The target is the C-terminal domain of a competence/damage-inducible CinA protein from Pseudomonadota. The site is a stretch of its surface where helical residues lie beside loops and strands, with charged, polar and hydrophobic side chains close together. The binder is a helical miniprotein of 77 residues.

Target sequence: MTPDTSDTALRGLAERLGEAARINHHMLVTAESCTGGWIAKTLTDIAGSSAWFGCGIVAYSYEAKQSLLSVRPQTLEQYGAVSRETVIEMVSGALANTGATIAVAVTGIAGPGGGTDDKPVGTVWIAWKRRGGYPMAEVFHFDGDREAVRRKTVAAALHAMQSLTG

Starting binder sequence: QPVDDEGLRRYLRSTVERPRANPKMSPDQQLDFLIGWFAPVARDMREHKDAIIAILRELLAGFDPERLDAFFAAAAQ

Here is the predicted structure of the unmutated complex.
């Protein structure tokens, strides 16, 4: 079944994640590129979210990924912004540079342009990490237009953080 | 979620394999990336640092021993 990424569905995911984070005493941080802050917006739509969400970082340029998330220049040079290597450094930097206990990072190609043969439009890397744990990362190949790719990324990022709240 | 030795070993092994599979990287470049990825992990996972060091000594065998010694000394702090 195709995942539901309506505003109502995204809100429901954020409510479930926020409840789990509050109960388990987690503070969340997001590091976003292609989603432009949509993950953070979805989380902060929930009243009382300041109890479990502390910071959203939008690092849209190479420079911002380096200065705000401590992504290394050689990683961007060697692997590009849309890569496992970059998204792992993004998620690790988000935790290291804030007081959060769970981080998610996303970087991808929402389109309509920007794709290549190796990384077509819809390619999105997502990383997630708990403080004191090792990072996880996965690549997704989402279908649809720019909005659909971004919505699917938000949903996947919320699910990824949920998996760490146990 | 608890960190177990098998999950940690799988993460470290799979991460070491990525730059080693890249034909465009020299051994020194491979080690540069690996040190950069693992140093923050070791710092954050302080309760598991002995396990991380032990596993990485096995996985990184063959890289420049002087650079490995420096990395492991720093990670052990």
């Amino acid at each position: 079944m195709t995942p539901d990424t309506s505003d109502t569905a995204l809100r429901g995911l954020a409510e479930r994640l926020g409840e789990a984070a509050r109960i388990n005493h987690h503070m969340l941080v997001t590091a976003e590129s292609c989603t432009g802050g949509w993950i953070a917006k979805t989380l902060t739509d929930i009243a009382g979210s300041s109890a479990w969400f502390g910071c959203g970082i939008v690092a849209y340029s190479y420079e911002a990924k380096q200065s705000l998330l401590s992504v290394r220049p050689q990683t961007l040079e060697q692997y590009g912004a849309v890569s496992r290597e970059t998204v792992i450094e993004m998620v690790s930097g988000a935790l290291a540079n804030t007081g959060a206990t769970i981080a998610v990072a996303v970087t991808g190609i929402a389109g309509p342009g920007g794709g290549t043969d190796d990384k077509p439009v819809g390619t999105v890397w997502i990383a997630w990490k708990r403080r004191g744990g090792y990072p996880m990362a996965e690549v997704f190949h989402f279908d649809g237009d720019r909005e659909a790719v971004r919505r699917k990324t938000v949903a996947a990022a919320l699910h990824a953080m949920q998996s760490l709240t146990g | 979620q608890p960190v177990d030795d098998e999950g940690l070993r799988r993460y470290l092994r799979s991460t070491v394999e990525r730059p080693r599979a890249n034909p465009k990287m020299s051994p020194d470049q491979q080690l540069d990336f690996l040190i950069g990825w693992f140093a923050p992990v070791a710092r954050d996972m302080r309760e598991h640092k002995d396990a991380i060091i032990a596993i990485l000594r096995e996985l990184l065998a063959g890289f420049d021993p002087e650079r490995l010694d420096a990395f492991f000394a720093a990670a052990a702090q």

In the starting design, the binder's first two helices do most of the work of covering the site. Its F33 and W37 lie against the target's helical surface around Y79, and its R18 pairs with the target's E85. At the other end, the binder's V3, Y11 and M45 gather around the target's Y134, while its D44 forms a salt bridge with the target's K129.

Nothing here has been measured: every structure and every effect on binding is a computed prediction. Each design makes one or more swaps in the binder and is compared with the reference, the best design so far, which at first is the starting sequence.

## Design 1: P40R

P40R is predicted to diminish binding. The proline, in helix 2, has no lasting contact with the target. Arginine reaches across to hydrogen bond with the backbone of the target's S70 and lies against its R72, which brings like charges together. Elsewhere the binder's Q1 and V41 find new contacts, but its W37 loses touch with the target's E85. The costs appear to outweigh the gains in this pose, and the starting design remains the reference.

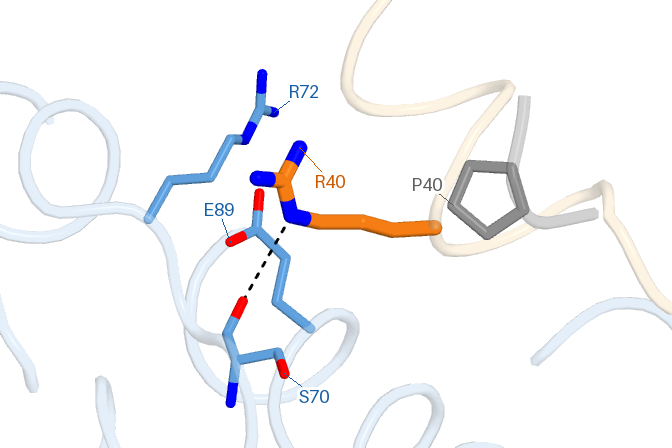
P40R beside the target's S70, R72 and E89, with the old side chain in gray, the new one in orange and target residues in blue. These views use one predicted model apiece and draw its polar contacts as dashes; the text goes by what most predictions agree on, which may be fewer bonds.

## Design 2: L8V

With L8V, the design is predicted to bind worse. Leucine, in helix 1, only grazes the target's Y134, and the shorter valine makes no consistent contact. The binder's Y11 gains backbone hydrogen bonds to the target's P135 and A137, but V3 leaves the target's Y134 and M45 leaves its G133. Trimming a side chain may loosen the cluster around this loop. Leucine stays.

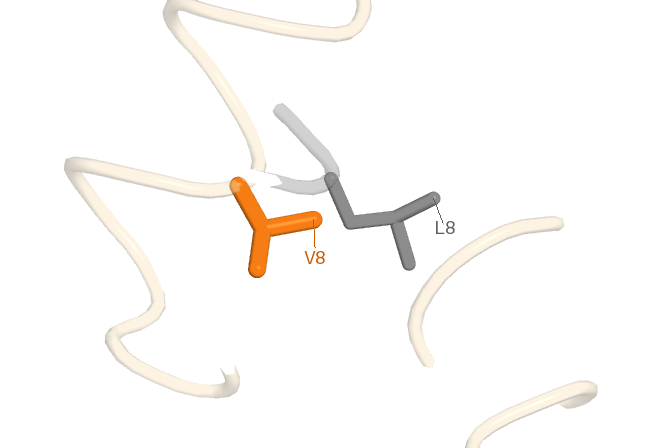
L8V, with the old binder laid onto the new pose and no target residue near enough to draw.

## Design 3: Y11I

Swapping in isoleucine, Y11I, is also predicted to diminish binding. The tyrosine in helix 1 rests against the target's Y134 and P135; isoleucine keeps Y134 but trades P135 for M136. The binder's L12 and F38 move onto the target's Y134 as V3 and M45 come off it. A flat aromatic ring often sits well against proline, and a branched aliphatic side chain is probably a poorer match here. The reference is unchanged.

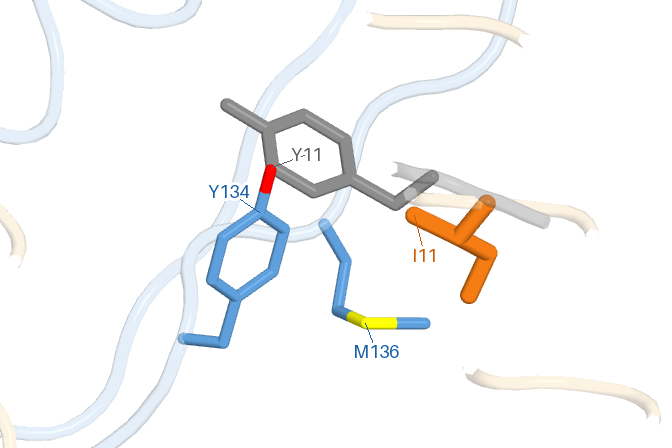
Y11I with the target's Y134 and M136, the old binder laid onto the new pose.

## Design 4: Q1D, D32Q and D44N

Together, Q1D, D32Q and D44N are predicted to diminish binding sharply. In the reference, the binder's Q1 brushes the target's R130, and D32 makes a backbone hydrogen bond with the target's R72. The binder's D44 pairs with the target's K129 and hydrogen bonds to the backbone of its G132. The new design cannot be placed reliably on the target, so there are no new contacts to read. Neutral asparagine cannot form the salt bridge, which makes D44N a plausible suspect, but the swaps were not separated. All are dropped.

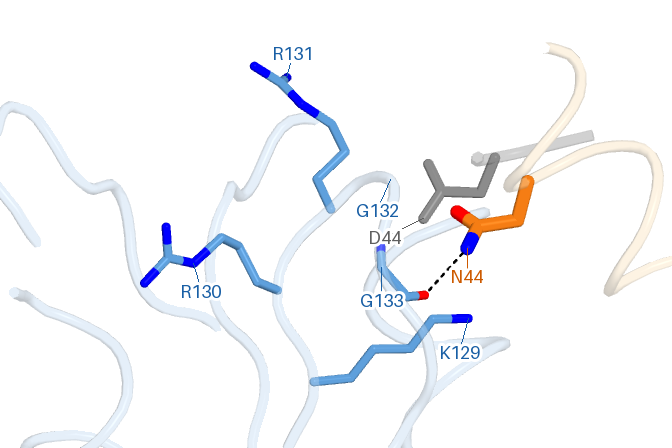
D44N with the target's K129, R130, R131, G132 and G133.

## Design 5: A75V

A75V is predicted to boost binding. The position is in the binder's helix 4, and neither alanine nor valine makes sustained contact with the target. The interface offers no explanation, though a larger hydrophobic side chain could affect how the binder's own helices fit together. This design becomes the reference.

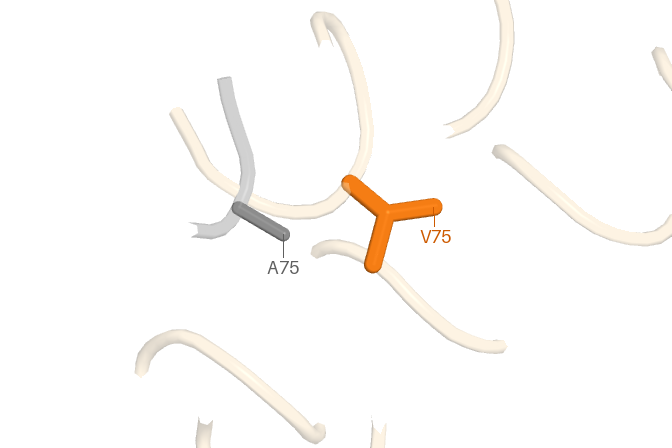
A75V, with the old binder laid onto the new pose and no target residue within drawing range.

## Design 6: K49R

The K49R design is predicted to bind worse. The swap keeps a positive charge in helix 3, and neither side chain engages the target, so the contacts do not account for the loss. Lysine is retained.

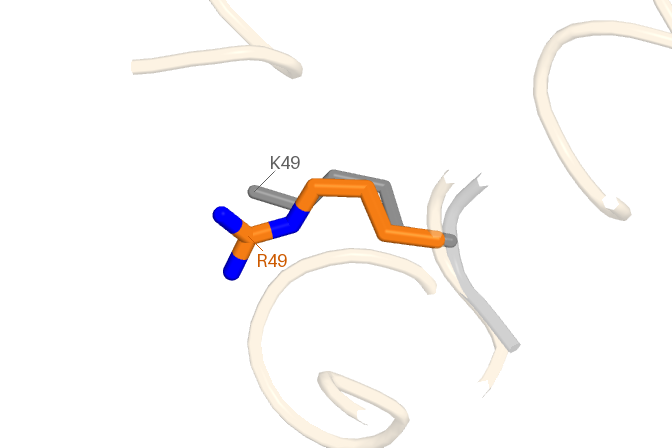
K49R, with no target residue close enough to be shown.

## Design 7: F33Q

F33Q is predicted to bind far worse. Phenylalanine, in helix 2, spreads across the target's Q74, T75, Q78 and Y79. Glutamine keeps the backbone hydrogen bond with the target's R72 and adds a hydrogen bond to its T75, but the broad packing disappears. Even a new salt bridge between the binder's D32 and the target's R72 does not compensate. Although this patch is largely polar, it seems to favor being covered by a ring. The swap is discarded.

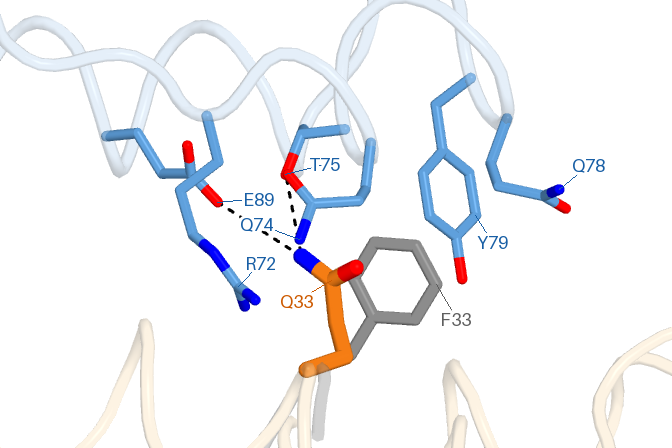
F33Q among the target's R72, Q74, T75, Q78, Y79 and E89.

## Design 8: P40R

Made this time in the reference carrying A75V, P40R is predicted to boost binding. As in design 1, arginine replaces a proline that had no regular target contact, bonds to the backbone of the target's S70 and lies along its R72 despite their shared charge.

The differences are in the surroundings. The binder's S14 gains a hydrogen bond to the target's R84, and F33 gains contact with the target's R72 and E85 while giving up Q78. The binder's D32 and W37 let go of the target's R72 and Y79, respectively. Since arginine's own contacts are the same in both designs, its value seems to depend on how the rest of the interface settles; how the distant V75 might influence that is unclear. The reference now carries A75V and P40R.

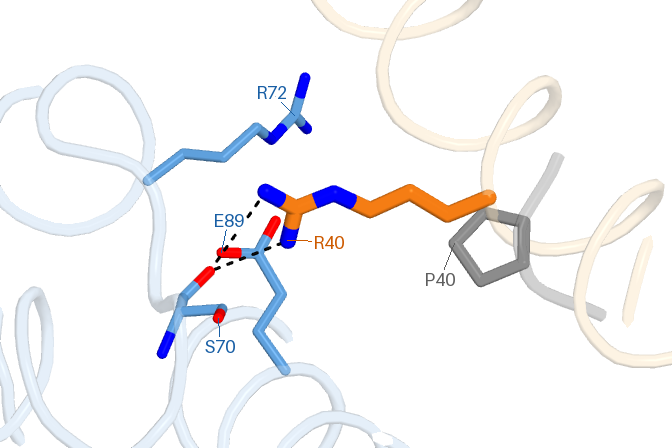
P40R next to the target's S70, R72 and E89.

## Design 9: T15W

T15W is predicted to diminish binding greatly. Threonine, in helix 1, makes only glancing contact with the target's R84. Tryptophan reaches the target's E85 and I88, but the binder's W37 loses E85, and its L8 and Q1 lose the target's Y134 and R130. The bulky newcomer probably competes for surface that W37 already covers. Threonine stays.

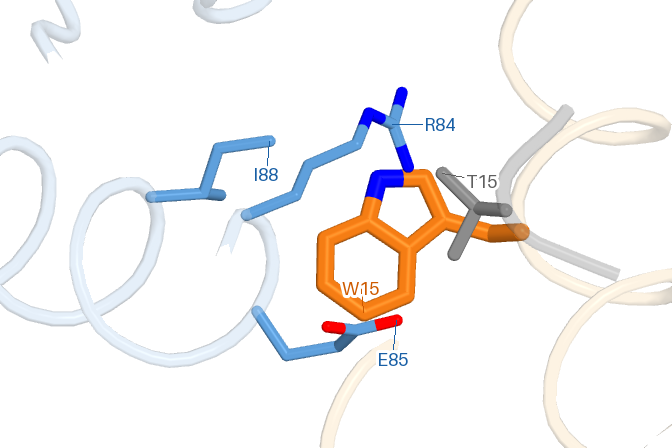
T15W with the target's R84, E85 and I88.

## Design 10: L8F

L8F is predicted to leave binding about the same. In the current reference, leucine lies against the target's Y134. Phenylalanine does so too and adds a backbone hydrogen bond with that residue, to no clear benefit. Taken with L8V, this suggests that the position needs enough reach to meet Y134, while extra bulk adds little. The reference keeps leucine.

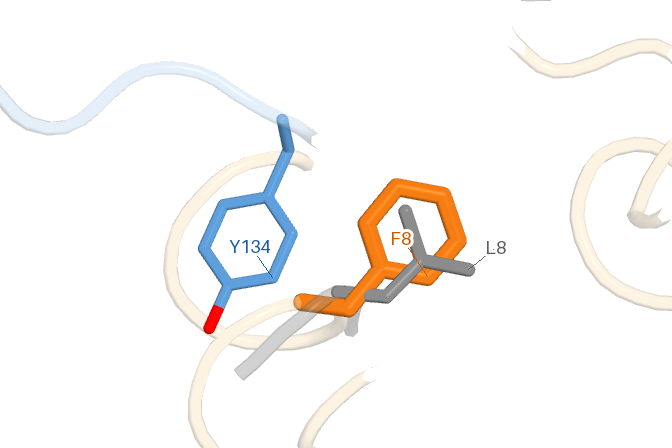
L8F beside the target's Y134.

## Design 11: S14W

The design with S14W is predicted to bind worse. Serine, in helix 1, hydrogen bonds to the target's R84, whereas tryptophan lies across R84, E85 and I88 without that bond. The binder's R18 and N22 pick up the target's Y79 and Q78, but R18 loses its packing against R84 and F33 loses E85. As at position 15, a large ring seems to displace useful contacts. It is not carried forward.

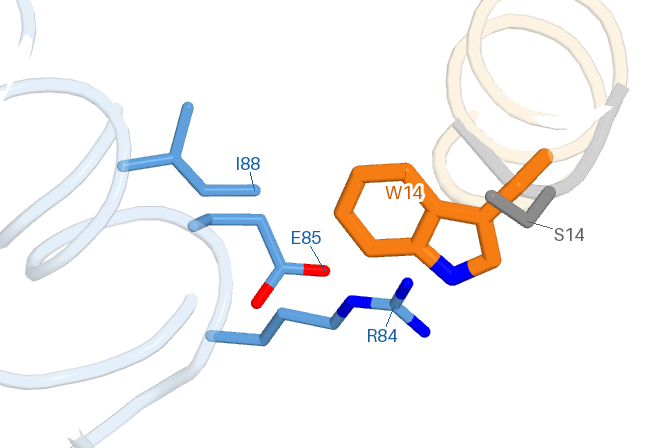
S14W with the target's R84, E85 and I88.

## Design 12: W37F

W37F is predicted to diminish binding substantially. Tryptophan, in helix 2, spans the target's E85, I88 and E89, while the smaller phenylalanine covers only I88 and E89. The binder's R40 gains a salt bridge with the target's E89, which fails to rescue the design. Being aromatic is apparently not enough here, and the full breadth of the indole ring seems to matter. Tryptophan is kept.

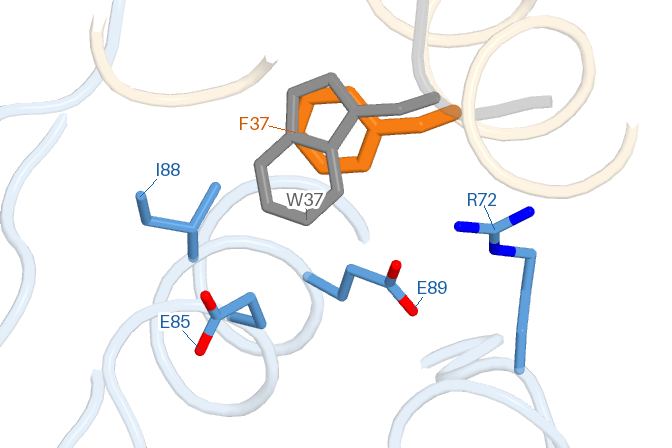
W37F with the target's R72, E85, I88 and E89.

## Design 13: G7L, Y11N and Q29E

The combination of G7L, Y11N and Q29E is predicted to bind much worse. In helix 1, glycine only skims the target's Y134, and leucine meets its M136 instead. Asparagine abandons the tyrosine's place on the target's Y134 and P135 and hydrogen bonds to its R84. Position 29, in helix 2, stays off the target with either residue.

The whole pose shifts, and the binder's S14 loses its own bond to the target's R84. Removing the ring at position 11 is a likely contributor, given Y11I, but no single swap can be blamed. None is kept.

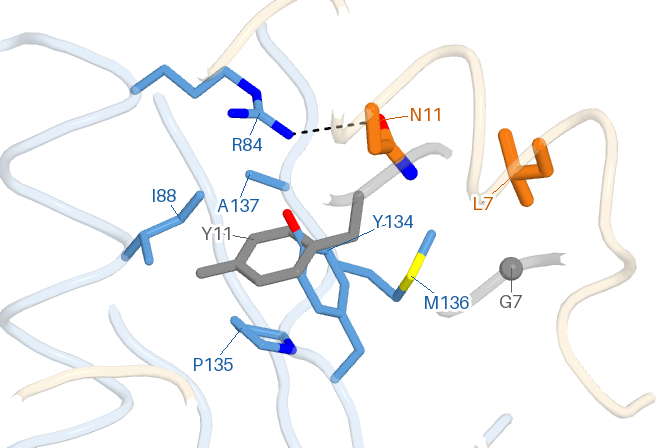
Y11N and G7L with the target's R84, I88, Y134, P135, M136 and A137.

## Design 14: F33V

For F33V, binding is predicted to be far worse. Phenylalanine now touches the target's R72, Q74, T75, Y79 and E85, and with valine no dependable pose emerges. Both a polar and a small hydrophobic replacement have fared badly, which points to the ring's size and shape as the important features. The reference stands.

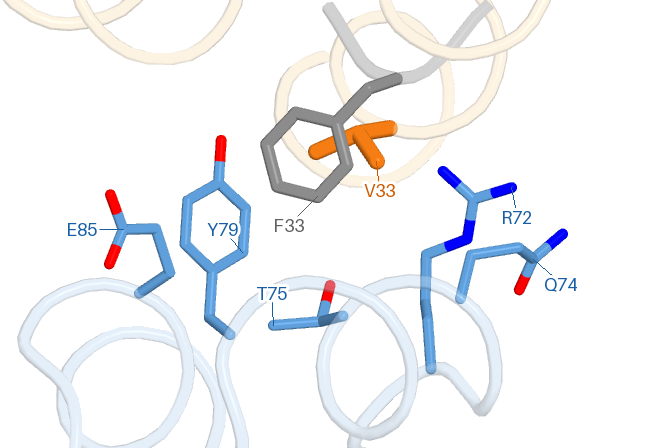
F33V with the target's R72, Q74, T75, Y79 and E85.

## Design 15: R40K

R40K is predicted to diminish binding markedly. Lysine preserves the hydrogen bond to the backbone of the target's S70 and remains close to the positive charge of its R72, but no longer nestles against that side chain. Arginine's flat guanidinium group can stack on another despite the shared charge. Lysine may therefore pay for the repulsion without the compensating contact. Arginine stays.

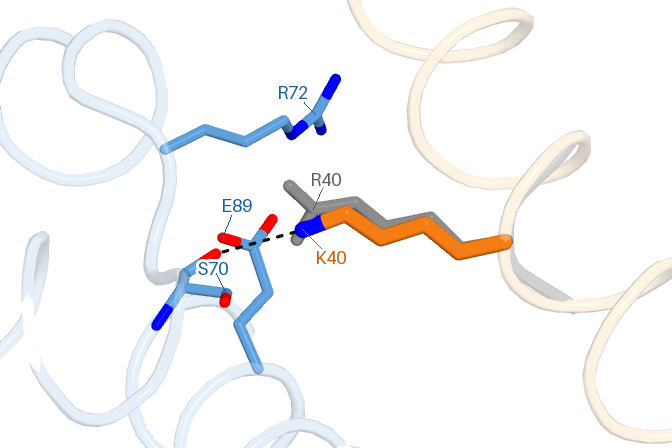
R40K near the target's S70, R72 and E89.

## Design 16: D4I

With D4I, predicted binding is essentially unchanged. Aspartate, in the binder's opening loop, has only a faint contact with the target's Y134, and isoleucine has none that persists. The binder's Q1 and V3 also release the target's R130 and Y134 at no evident cost, suggesting that this tail contributes little. The swap is not adopted.

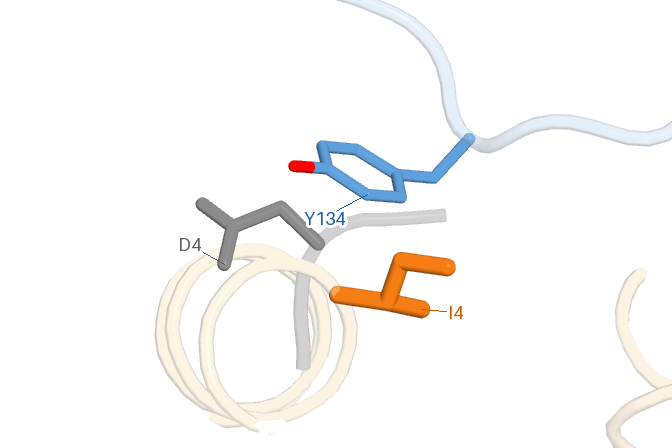
D4I with the target's Y134.

## Design 17: S14E, A42V and R43E

S14E, A42V and R43E together are predicted to boost binding. Glutamate at position 14 turns serine's hydrogen bond with the target's R84 into a salt bridge, placing a complementary charge where tryptophan offered bulk. Positions 42 and 43, in helix 2, have no stable target contact before or after. The salt bridge is the most visible explanation, but A75V shows that swaps away from the interface can count too, so the credit belongs to the group. All three enter the reference.

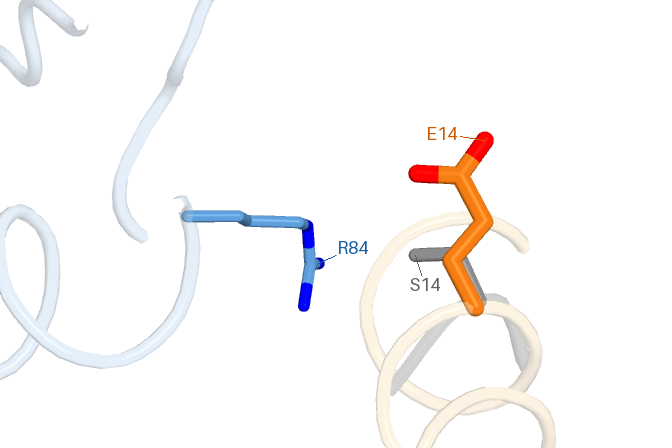
S14E with the target's R84.

## What the target favors

Design 17 is the best overall. It carries S14E, P40R, A42V, R43E and A75V, and is predicted to bind far better than the starting design, with a confidently modelled interface.

Final binder sequence: QPVDDEGLRRYLRETVERPRANPKMSPDQQLDFLIGWFARVVEDMREHKDAIIAILRELLAGFDPERLDAFFAAVAQ

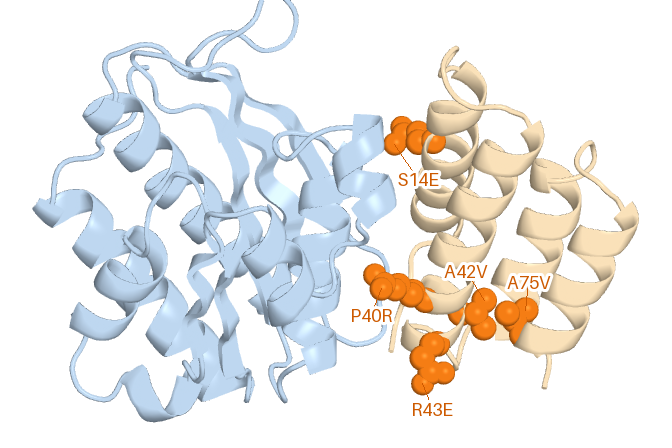
The whole final complex, with the target in pale blue, the binder in pale orange and the side chains that differ from the start as orange spheres.

Above all, the predictions favor two large aromatic side chains on the binder's helix 2: phenylalanine at 33 across the target's R72, Q74, T75, Y79 and E85, and tryptophan at 37 across its E85, I88 and E89. Around the target's Y134 and P135, they favor tyrosine at binder position 11, supported by leucine or phenylalanine at 8, with M45 alongside.

Polar contacts surround these anchors. The binder's E14 and T15 engage the target's R84, its R18 pairs with the target's E85, and its D44 pairs with the target's K129, although none of these interactions is tested cleanly alone. At position 40, the predictions prefer arginine to lysine beside the target's S70 and R72, but prefer it to proline only with V75 present.

The swaps to avoid, by these predictions, are those that shrink or remove the rings at 11, 33 and 37, shorten position 8, or crowd tryptophan into 14 or 15. New hydrogen bonds and salt bridges do not make up for lost aromatic coverage in any of these designs.